An antibody Fv against the arsenical resistance repressor ArsD

The binder covered a surface of ArsD, the transcriptional repressor of a Bacillus arsenical resistance operon, that brought together the N-terminus, a helix end with its following loop, neighboring strands and an acidic stretch toward the C-terminus. All structures and effects described here came from computation, and none from experiment.

Target sequence: MKKLEVFDPAMCCPTGVCGPSVDPELTRIASALFLIEGKGFTVKRYNLASEPDVFIDNAKISQLLNEKGPSVLPIVLFNDEVVKEAAYPANDELAEWFEMDSSELSIKKSTNKLL

Starting Fv: VH: EVQLVQSGAEVKKPGASVKVSCKASGYTKPYTSIYWVRQAPGQGLEWIGEILLKNGLTNFNEKFKSRATLTVDTSTSTAYLELSSLRSEDTAVYYCARFRKKDYWGQGTLVTVSS VL: DIQMTQSPSSLSASVGDRVTITCKASQNIKESLAWFQQKPGKAPKGLIRSVDILESGVPSRFSGSGSGTDFTLTISSLQPEDFATYYCQQWWKDSFTFGQGTKVEIK

Predicted starting complex, target first:
Amino acid sequence: MKKLEVFDPAMCCPTGVCGPSVDPELTRIASALFLIEGKGFTVKRYNLASEPDVFIDNAKISQLLNEKGPSVLPIVLFNDEVVKEAAYPANDELAEWFEMDSSELSIKKSTNKLL
Amino acid sequence: EVQLVQSGAEVKKPGASVKVSCKASGYTKPYTSIYWVRQAPGQGLEWIGEILLKNGLTNFNEKFKSRATLTVDTSTSTAYLELSSLRSEDTAVYYCARFRKKDYWGQGTLVTVSS
Amino acid sequence: DIQMTQSPSSLSASVGDRVTITCKASQNIKESLAWFQQKPGKAPKGLIRSVDILESGVPSRFSGSGSGTDFTLTISSLQPEDFATYYCQQWWKDSFTFGQGTKVEIK
């Protein structure tokens, strides 16, 4: 079983392209999560502003928010365990958890590949 | 290098239980799942379930959920499959496996159920 | 449940032949498909994961293709050591199913 849940801050732009400039880290994580879900794994993202009940109803998440405040976001759960706080996981971390090569988590710019 | 070594062959009567062990040795990662797969004589492969070595989280094929128990002993890096209420159709080779960038399989454990 | 249907159930081919085995899923599984090889009396061995990624040490004559529901394993030039049964396997959303297998015999 491999399930990833990402609890995003209220002001998160999950694609990294919601403003006049691109946020490369948000774009990187969005691409990696898209590829992981495409491999058949369960990936879920929740936003504090639009889905506050999901944060309240999860004891691990609500405890961290109460202890550390909203700056603890993002929080990442893998198989119901907290694996990351206040940062998105690197592709090497994701590859380790999902037992993939980290090269599978980035869209390579090679000739004749789909954009 | 990862190696999976299973317990020896078993002969059981209908209605009994069997417990098959799978010892993982060599380099192990914290998010490793052990998968259990069986193969009846002359038949294909059938998935039973999986267990995460770090925290013992399990996922079962619904066919086996009521009769199968998966456990892990973290001190010995050993996973266990227990199958109860055995019937003749449970006669099979039982494998433990790890599916990573490179898969690793145990040598198999023949379980024979006969009167 | 997701059913995986392989075809053919068995085939005979000569050394050097191109062999094609197909696997059909009962629903869209995107890229959650692997291919395994099993020789008589041995545990299975992974060949390809995620449709087209060769496992380490697997010869380049093996290739995979497809997406969604229809998948293909190809052996471009069959060798005597390729005599085996081949299984596809899906892992869509932590549900695991094997195809029934394809037995490849070398003439």
């Amino acid at each position: 079983m491999k399930k990833l849940e990402v609890f995003d801050p209220a002001m998160c732009c999950p694609t990294g392209v919601c403003g006049p400039s691109v946020d490369p880290e948000l774009t990187r994580i969005a691409s990696a999560l898209f590829l992981i879900e495409g491999k058949g794994f369960t990936v879920k993202r929740y936003n504090l502003a639009s889905e506050p009940d999901v944060f309240i109803d999860n004891a691990k998440i609500s405890q961290l928010l109460n202890e550390k405040g909203p700056s603890v976001l993002p929080i990442v759960l893998f198989n119901d365990e907290v694996v990351k706080e206040a940062a998105y996981p690197a592709n090497d971390e994701l590859a380790e958890w999902f037992e993939m090569d980290s090269s599978e988590l980035s869209i390579k710019k090679s000739t004749n590949k789909l954009l | 290098e990862v190696q999976l070594v299973q317990s020896g062959a078993e002969v059981k009567k209908p209605g009994a239980s069997v417990k098959v062990s799978c010892k993982a040795s060599g380099y192990t990662k914290p998010y490793t799942s052990i998968y259990w797969v069986r193969q009846a004589p002359g038949q294909g492969l059938e998935w039973i379930g999986e267990i995460l070595l770090k925290n013992g989280l399990t996922n079962f094929n619904e066919k086996f959920k009521s009769r199968a128990t998966l456990t892990v002993d973290t001190s010995t890096s050993t996973a266990y499959l227990e199958l109860s209420s055995l019937r003749s159709e449970d006669t099979a080779v039982y494998y433990c496996a790890r599916f990573r960038k490179k898969d690793y399989w145990g040598q198999g454990t023949l379980v024979t159920v006969s009167s | 449940d997701i059913q995986m249907t392989q075809s053919p159930s068995s085939l005979s081919a000569s050394v050097g032949d191109r062999v094609t085995i197909t696997c059909k899923a009962s629903q869209n599984i995107k890229e959650s498909l692997a291919w395994f090889q099993q020789k008589p009396g041995k545990a299975p061995k992974g060949l390809i994961r995620s449709v087209d990624i060769l496992e380490s040490g697997v010869p380049s004559r093996f290739s995979g293709s497809g997406s969604g529901t229809d998948f293909t394993l190809t052996i471009s030039s069959l060798q005597p050591e390729d005599f085996a049964t081949y299984y596809c396997q899906q892992w869509w959303k932590d549900s695991f199913t094997f195809g029934q297998g394809t037995k490849v015999e070398i003439k």

Binder residues are marked HC (heavy chain) or LC (light chain), and numbering is sequential along each chain. Each step was made on the running best and compared with it.

The first step combined HC Y31L with LC I53V. HC Y31, in CDR-H1, lay against the target's F78 and W97, and LC I53, in CDR-L2, against its E104. Binding after these replacements was predicted to be much weaker. The variant could not be placed reliably on the target. Both side chains had shrunk, and losing an aromatic ring beside two aromatic partners was a plausible cause, but neither replacement was tested alone.

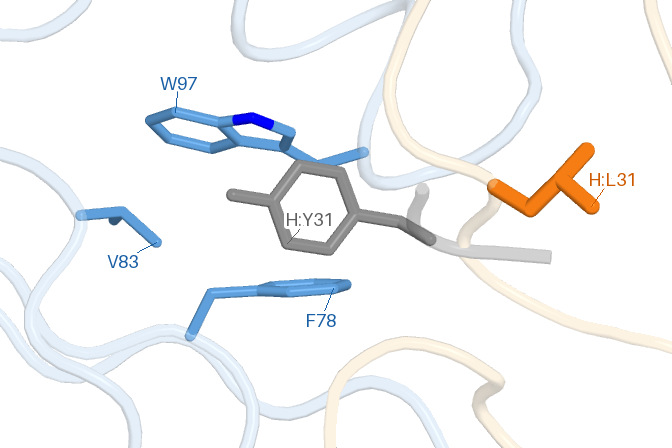
HC Y31L near the target's F78, V83 and W97, with the old side chain in gray, the new one in orange and target residues in blue. Dashes in these pictures mark polar contacts in a single prediction; only those that persist from model to model count as bonds in the text.

The second step paired HC K29Y with LC W92N. HC K29, in CDR-H1, only grazed the target's E96, while LC W92, in CDR-L3, rested on its G40. Adding the pair was expected to weaken binding greatly. No dependable binding mode emerged. Glycine leaves backbone exposed for a flat ring to cover, which asparagine would do poorly, although the lost charge near E96 may also have mattered.

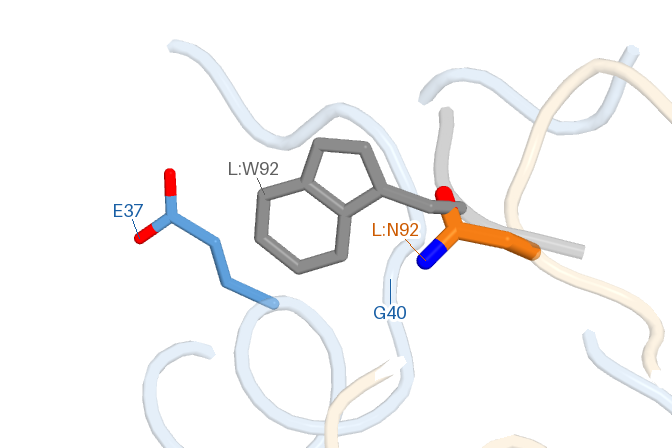
LC W92N with the target's E37 and G40.

HC E50F altered a CDR-H2 glutamate that lay against the target's M1 and hydrogen-bonded to its backbone. As far as predicted binding went, the replacement was highly detrimental. The complex no longer took a well-defined arrangement. Phenylalanine could not supply the hydrogen bond, and its bulk may have crowded the target's N-terminus.

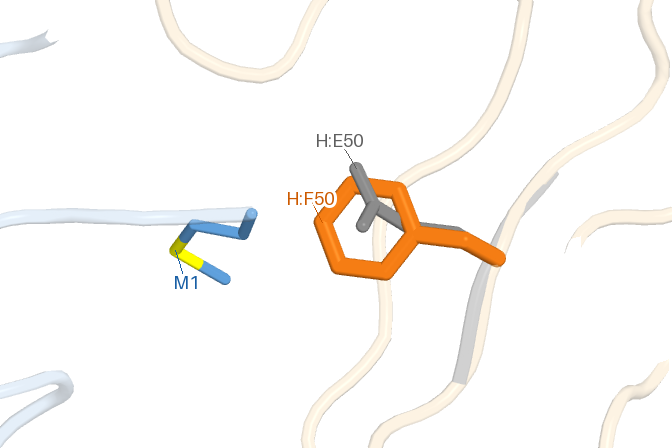
HC E50F beside the target's M1, with the variant laid onto the earlier design's pose.

Next came HC S33T/LC S95T. HC S33, in CDR-H1, brushed the target's M1, K2 and E99, and LC S95, in CDR-L3, had no lasting target contact. The variant showed improved binding in the model and became the running best. HC T33 hydrogen-bonded to the target's K2 and E99, reaching the latter through its backbone as well. LC T95 remained out of contact, and HC L52 eased away from the target's N79. Threonine's branching may have steadied the hydroxyl at HC 33, but an indirect contribution from LC T95 could not be excluded.

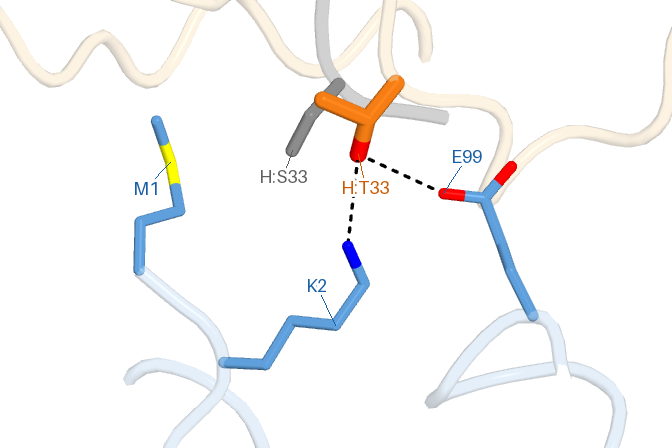
HC S33T with the target's M1, K2 and E99.

HC L57I changed a CDR-H2 leucine that sat against the target's N79. Computed binding after the replacement was about the same, and it was not kept. Isoleucine made the same contact, suggesting that the branching of this side chain mattered little.

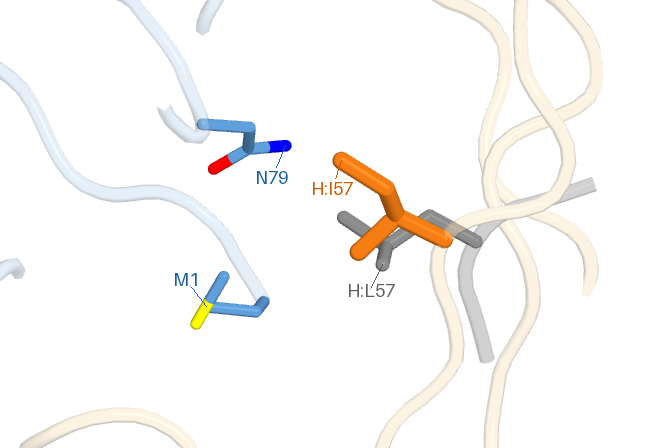
HC L57I with the target's M1 and N79.

HC R100E reversed the charge of a CDR-H3 arginine lying against the target's E99. This was predicted to make binding far weaker. The glutamate still touched E99, bringing like charges together. HC T33 lost its hydrogen bond to the target's K2 and its backbone bond to E99, and HC Y31 shifted from the target's E96 to V83. HC L52 and HC N55 gained contacts with the target's N79, but these apparently could not offset repulsion on an already acidic patch.

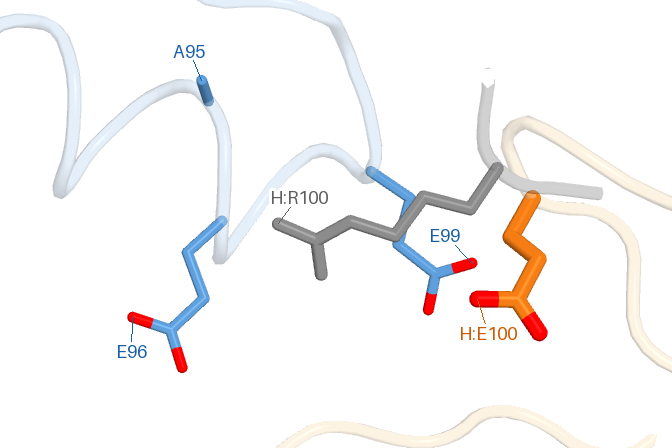
HC R100E with the target's A95, E96 and E99.

The seventh step joined HC R98Y with LC K30L. HC R98, in CDR-H3, made marginal contact with the target's E99, and LC K30, in CDR-L1, leaned on its G38. For modelled binding, the combination was strongly detrimental. No credible complex was obtained. Each replacement removed a positive charge near a target glutamate, E99 or E37, and the arginine may also have supported its own loop. Their effects could not be separated.

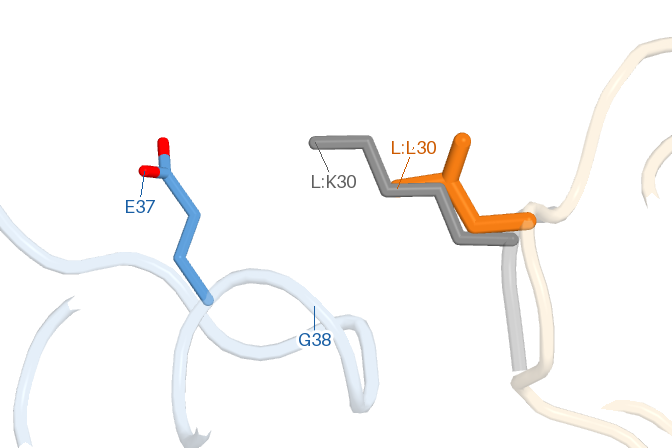
LC K30L near the target's E37 and G38, with the variant laid onto the earlier design's pose.

HC L57T returned to the leucine beside the target's N79. The variant showed essentially unchanged predicted binding and was set aside. Threonine gave up that contact and merely skimmed the target's M1. Together with the isoleucine result, this suggested that the position contributed little.

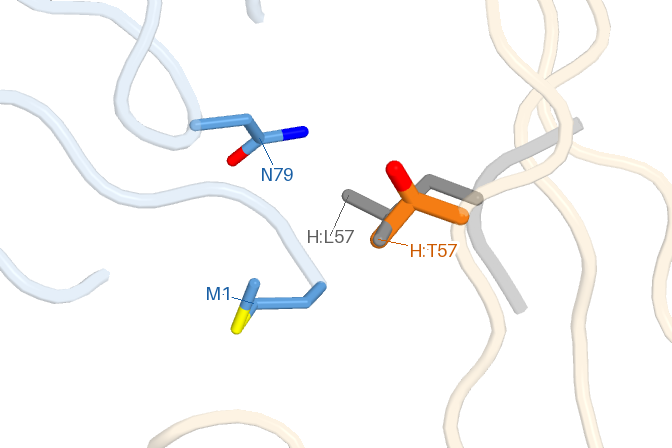
HC L57T with the target's M1 and N79.

In HC Y35F/LC I53T, the residues replaced were a CDR-H1 tyrosine that hydrogen-bonded to the target's K2 and the isoleucine against its E104. Binding after this step was computed to be much weaker. The Fv found no convincing position on the target. Phenylalanine lacked the hydroxyl that had engaged K2, while threonine offered less nonpolar surface than isoleucine. LC I53 had now been shortened in both of the pairs that altered it, each with a large loss, yet its own role remained unisolated.

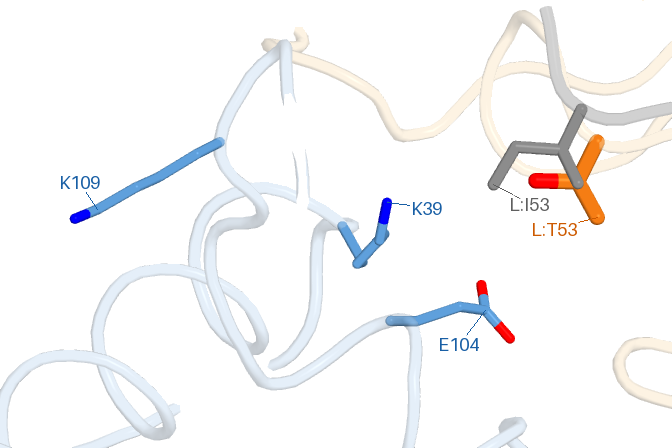
LC I53T with the target's K39, E104 and K109.

HC F99Y added a hydroxyl to a CDR-H3 ring that scarcely reached the target's E99. The addition was expected to make little difference to binding and was not retained. Tyrosine made no persistent target contact, so its hydroxyl presumably found no partner there. Elsewhere, LC R49 regained a salt bridge to the target's D101 that had been present at the start.

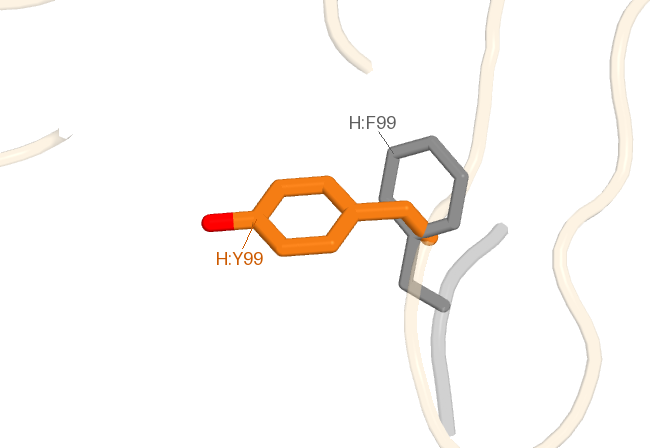
HC F99Y, with no target residue close enough to be drawn.

The eleventh step, HC R100I/LC R49Y, replaced the arginine against the target's E99 and a framework arginine that formed a salt bridge with its E104. In terms of predicted binding, it was detrimental. HC I100 still lay against E99, but LC Y49 lost the bridge and only brushed the target's F41. LC S50 gained a hydrogen bond to the target's K39, whereas HC T33 lost its bond to K2 and HC K101 withdrew from the target's D101. Removing positive charge from this acidic face probably accounted for the decline. Its smaller size than with HC R100E fitted a neutral residue being less harmful than a repelling one, though the second replacement clouded the comparison.

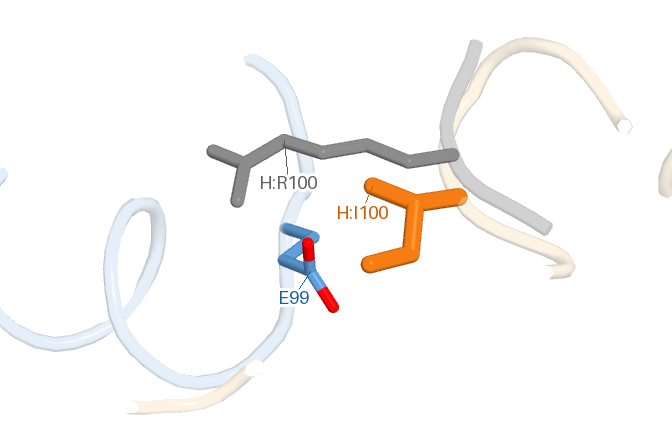
HC R100I beside the target's E99, with the old binder laid onto the new pose.

HC L52F enlarged a CDR-H2 leucine that by now had only a light touch on the target's N79. The variant showed improved computed binding and became the running best, with both earlier threonines retained. The ring settled against the target's F78 and N79. HC Y31 moved from the target's E96 to V83, HC K54 came against its E81, and HC N55 hydrogen-bonded to its N79 backbone. HC T33 lost its bond to K2 and its backbone bond to E99. Several of these shifts had also accompanied HC R100E, so the new aromatic contact with F78 was the likelier source of the gain.

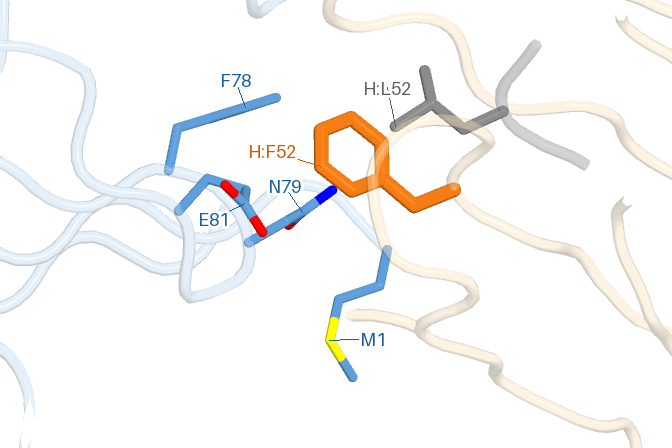
HC L52F with the target's M1, F78, N79 and E81.

HC K29S shortened a lysine that, in the new running best, formed a salt bridge with the target's E96. Predicted binding afterward was about the same, and the lysine stayed. Serine hardly reached E96, while HC Y31 resumed contact with it. The bridge thus seemed dispensable, which cast some suspicion on LC W92N in the second step, although a bulky tyrosine at HC 29 could have done harm that serine did not.

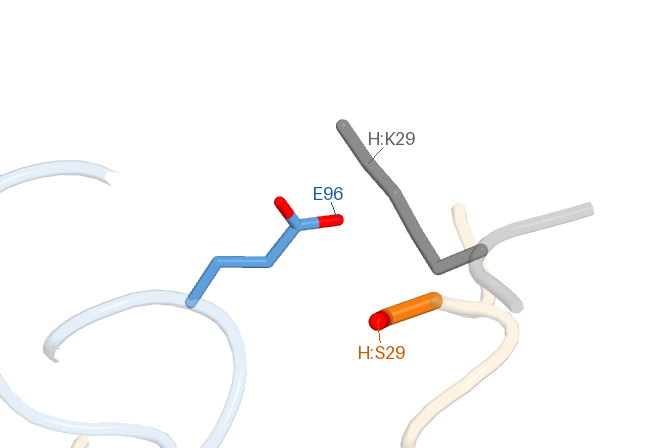
HC K29S with the target's E96.

HC T28I altered a CDR-H1 residue with no stable target contact. Adding it was predicted to leave binding much as it was, and it was not carried forward. Isoleucine likewise stayed clear of the target. A backbone hydrogen bond between LC E31 and the target's G38 reappeared, with no evident link to the replacement.

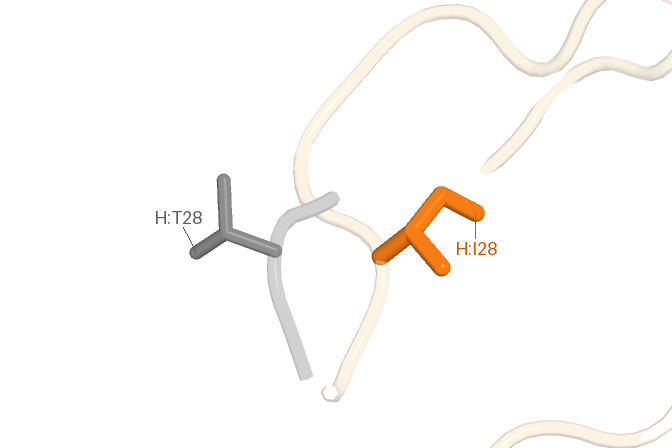
HC T28I, with no target residue near enough to be shown.

HC T32S removed a methyl group from another CDR-H1 residue that did not engage the target. For computed binding, the replacement was neutral, and the threonine remained. Serine made no steady contact either, consistent with a position outside the interface.

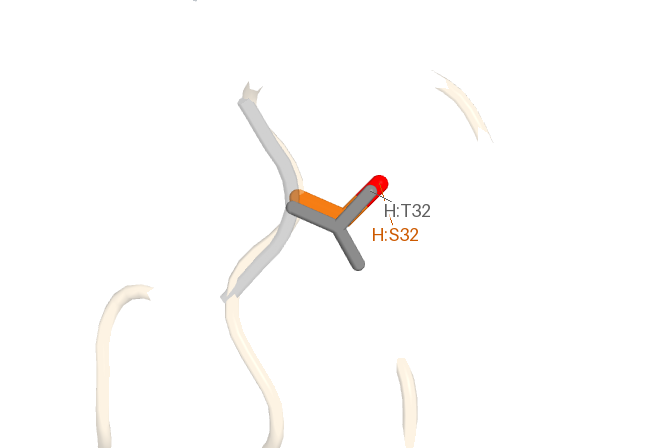
HC T32S, with no target residue within drawing range.

The best design overall carried HC S33T/HC L52F/LC S95T. It was predicted to bind far better than the starting Fv, with moderate confidence in the modelled interface.

Final Fv: VH: EVQLVQSGAEVKKPGASVKVSCKASGYTKPYTTIYWVRQAPGQGLEWIGEIFLKNGLTNFNEKFKSRATLTVDTSTSTAYLELSSLRSEDTAVYYCARFRKKDYWGQGTLVTVSS VL: DIQMTQSPSSLSASVGDRVTITCKASQNIKESLAWFQQKPGKAPKGLIRSVDILESGVPSRFSGSGSGTDFTLTISSLQPEDFATYYCQQWWKDTFTFGQGTKVEIK

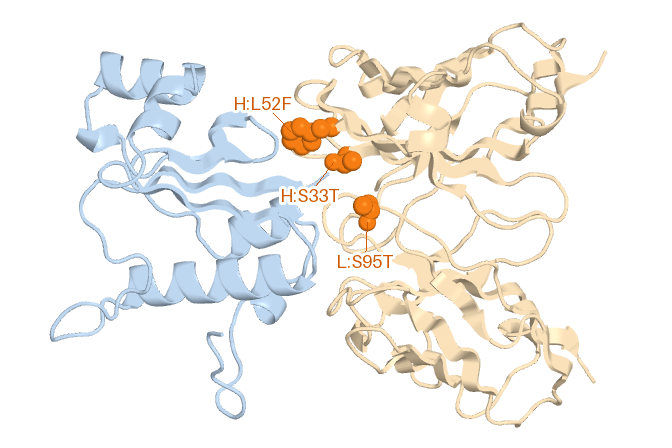
The whole final complex, with the target in pale blue, the binder in pale orange and side chains that differ from the start as orange spheres.

The predictions favored aromatic rings over the target's F78 patch, with HC F52 against F78 and N79 and HC Y31 against F78, V83 and W97. At the N-terminus they favored polar partners, HC E50 for the target's M1 backbone and probably HC Y35 for its K2. Threonines at HC 33 and LC 95 were favored as a pair. The acidic stretch of target E99, D101 and E104 was best met by positive side chains, most clearly HC R100 and probably LC R49. Along target E37 to F41, the retained contacts came from LC K30, LC E31, LC W91, LC W92 and LC K93, though none was tested alone.

HC 28, 32, 57 and 99 tolerated the replacements tried, as HC 29 tolerated serine. The clearest things to avoid were an acid at HC 100 and a bulky nonpolar ring at HC 50. On the weaker evidence of paired replacements, the predictions also disfavored shrinking HC Y31, LC W92 or LC I53, removing the hydroxyl of HC Y35, and stripping positive charge from HC R98 or LC K30.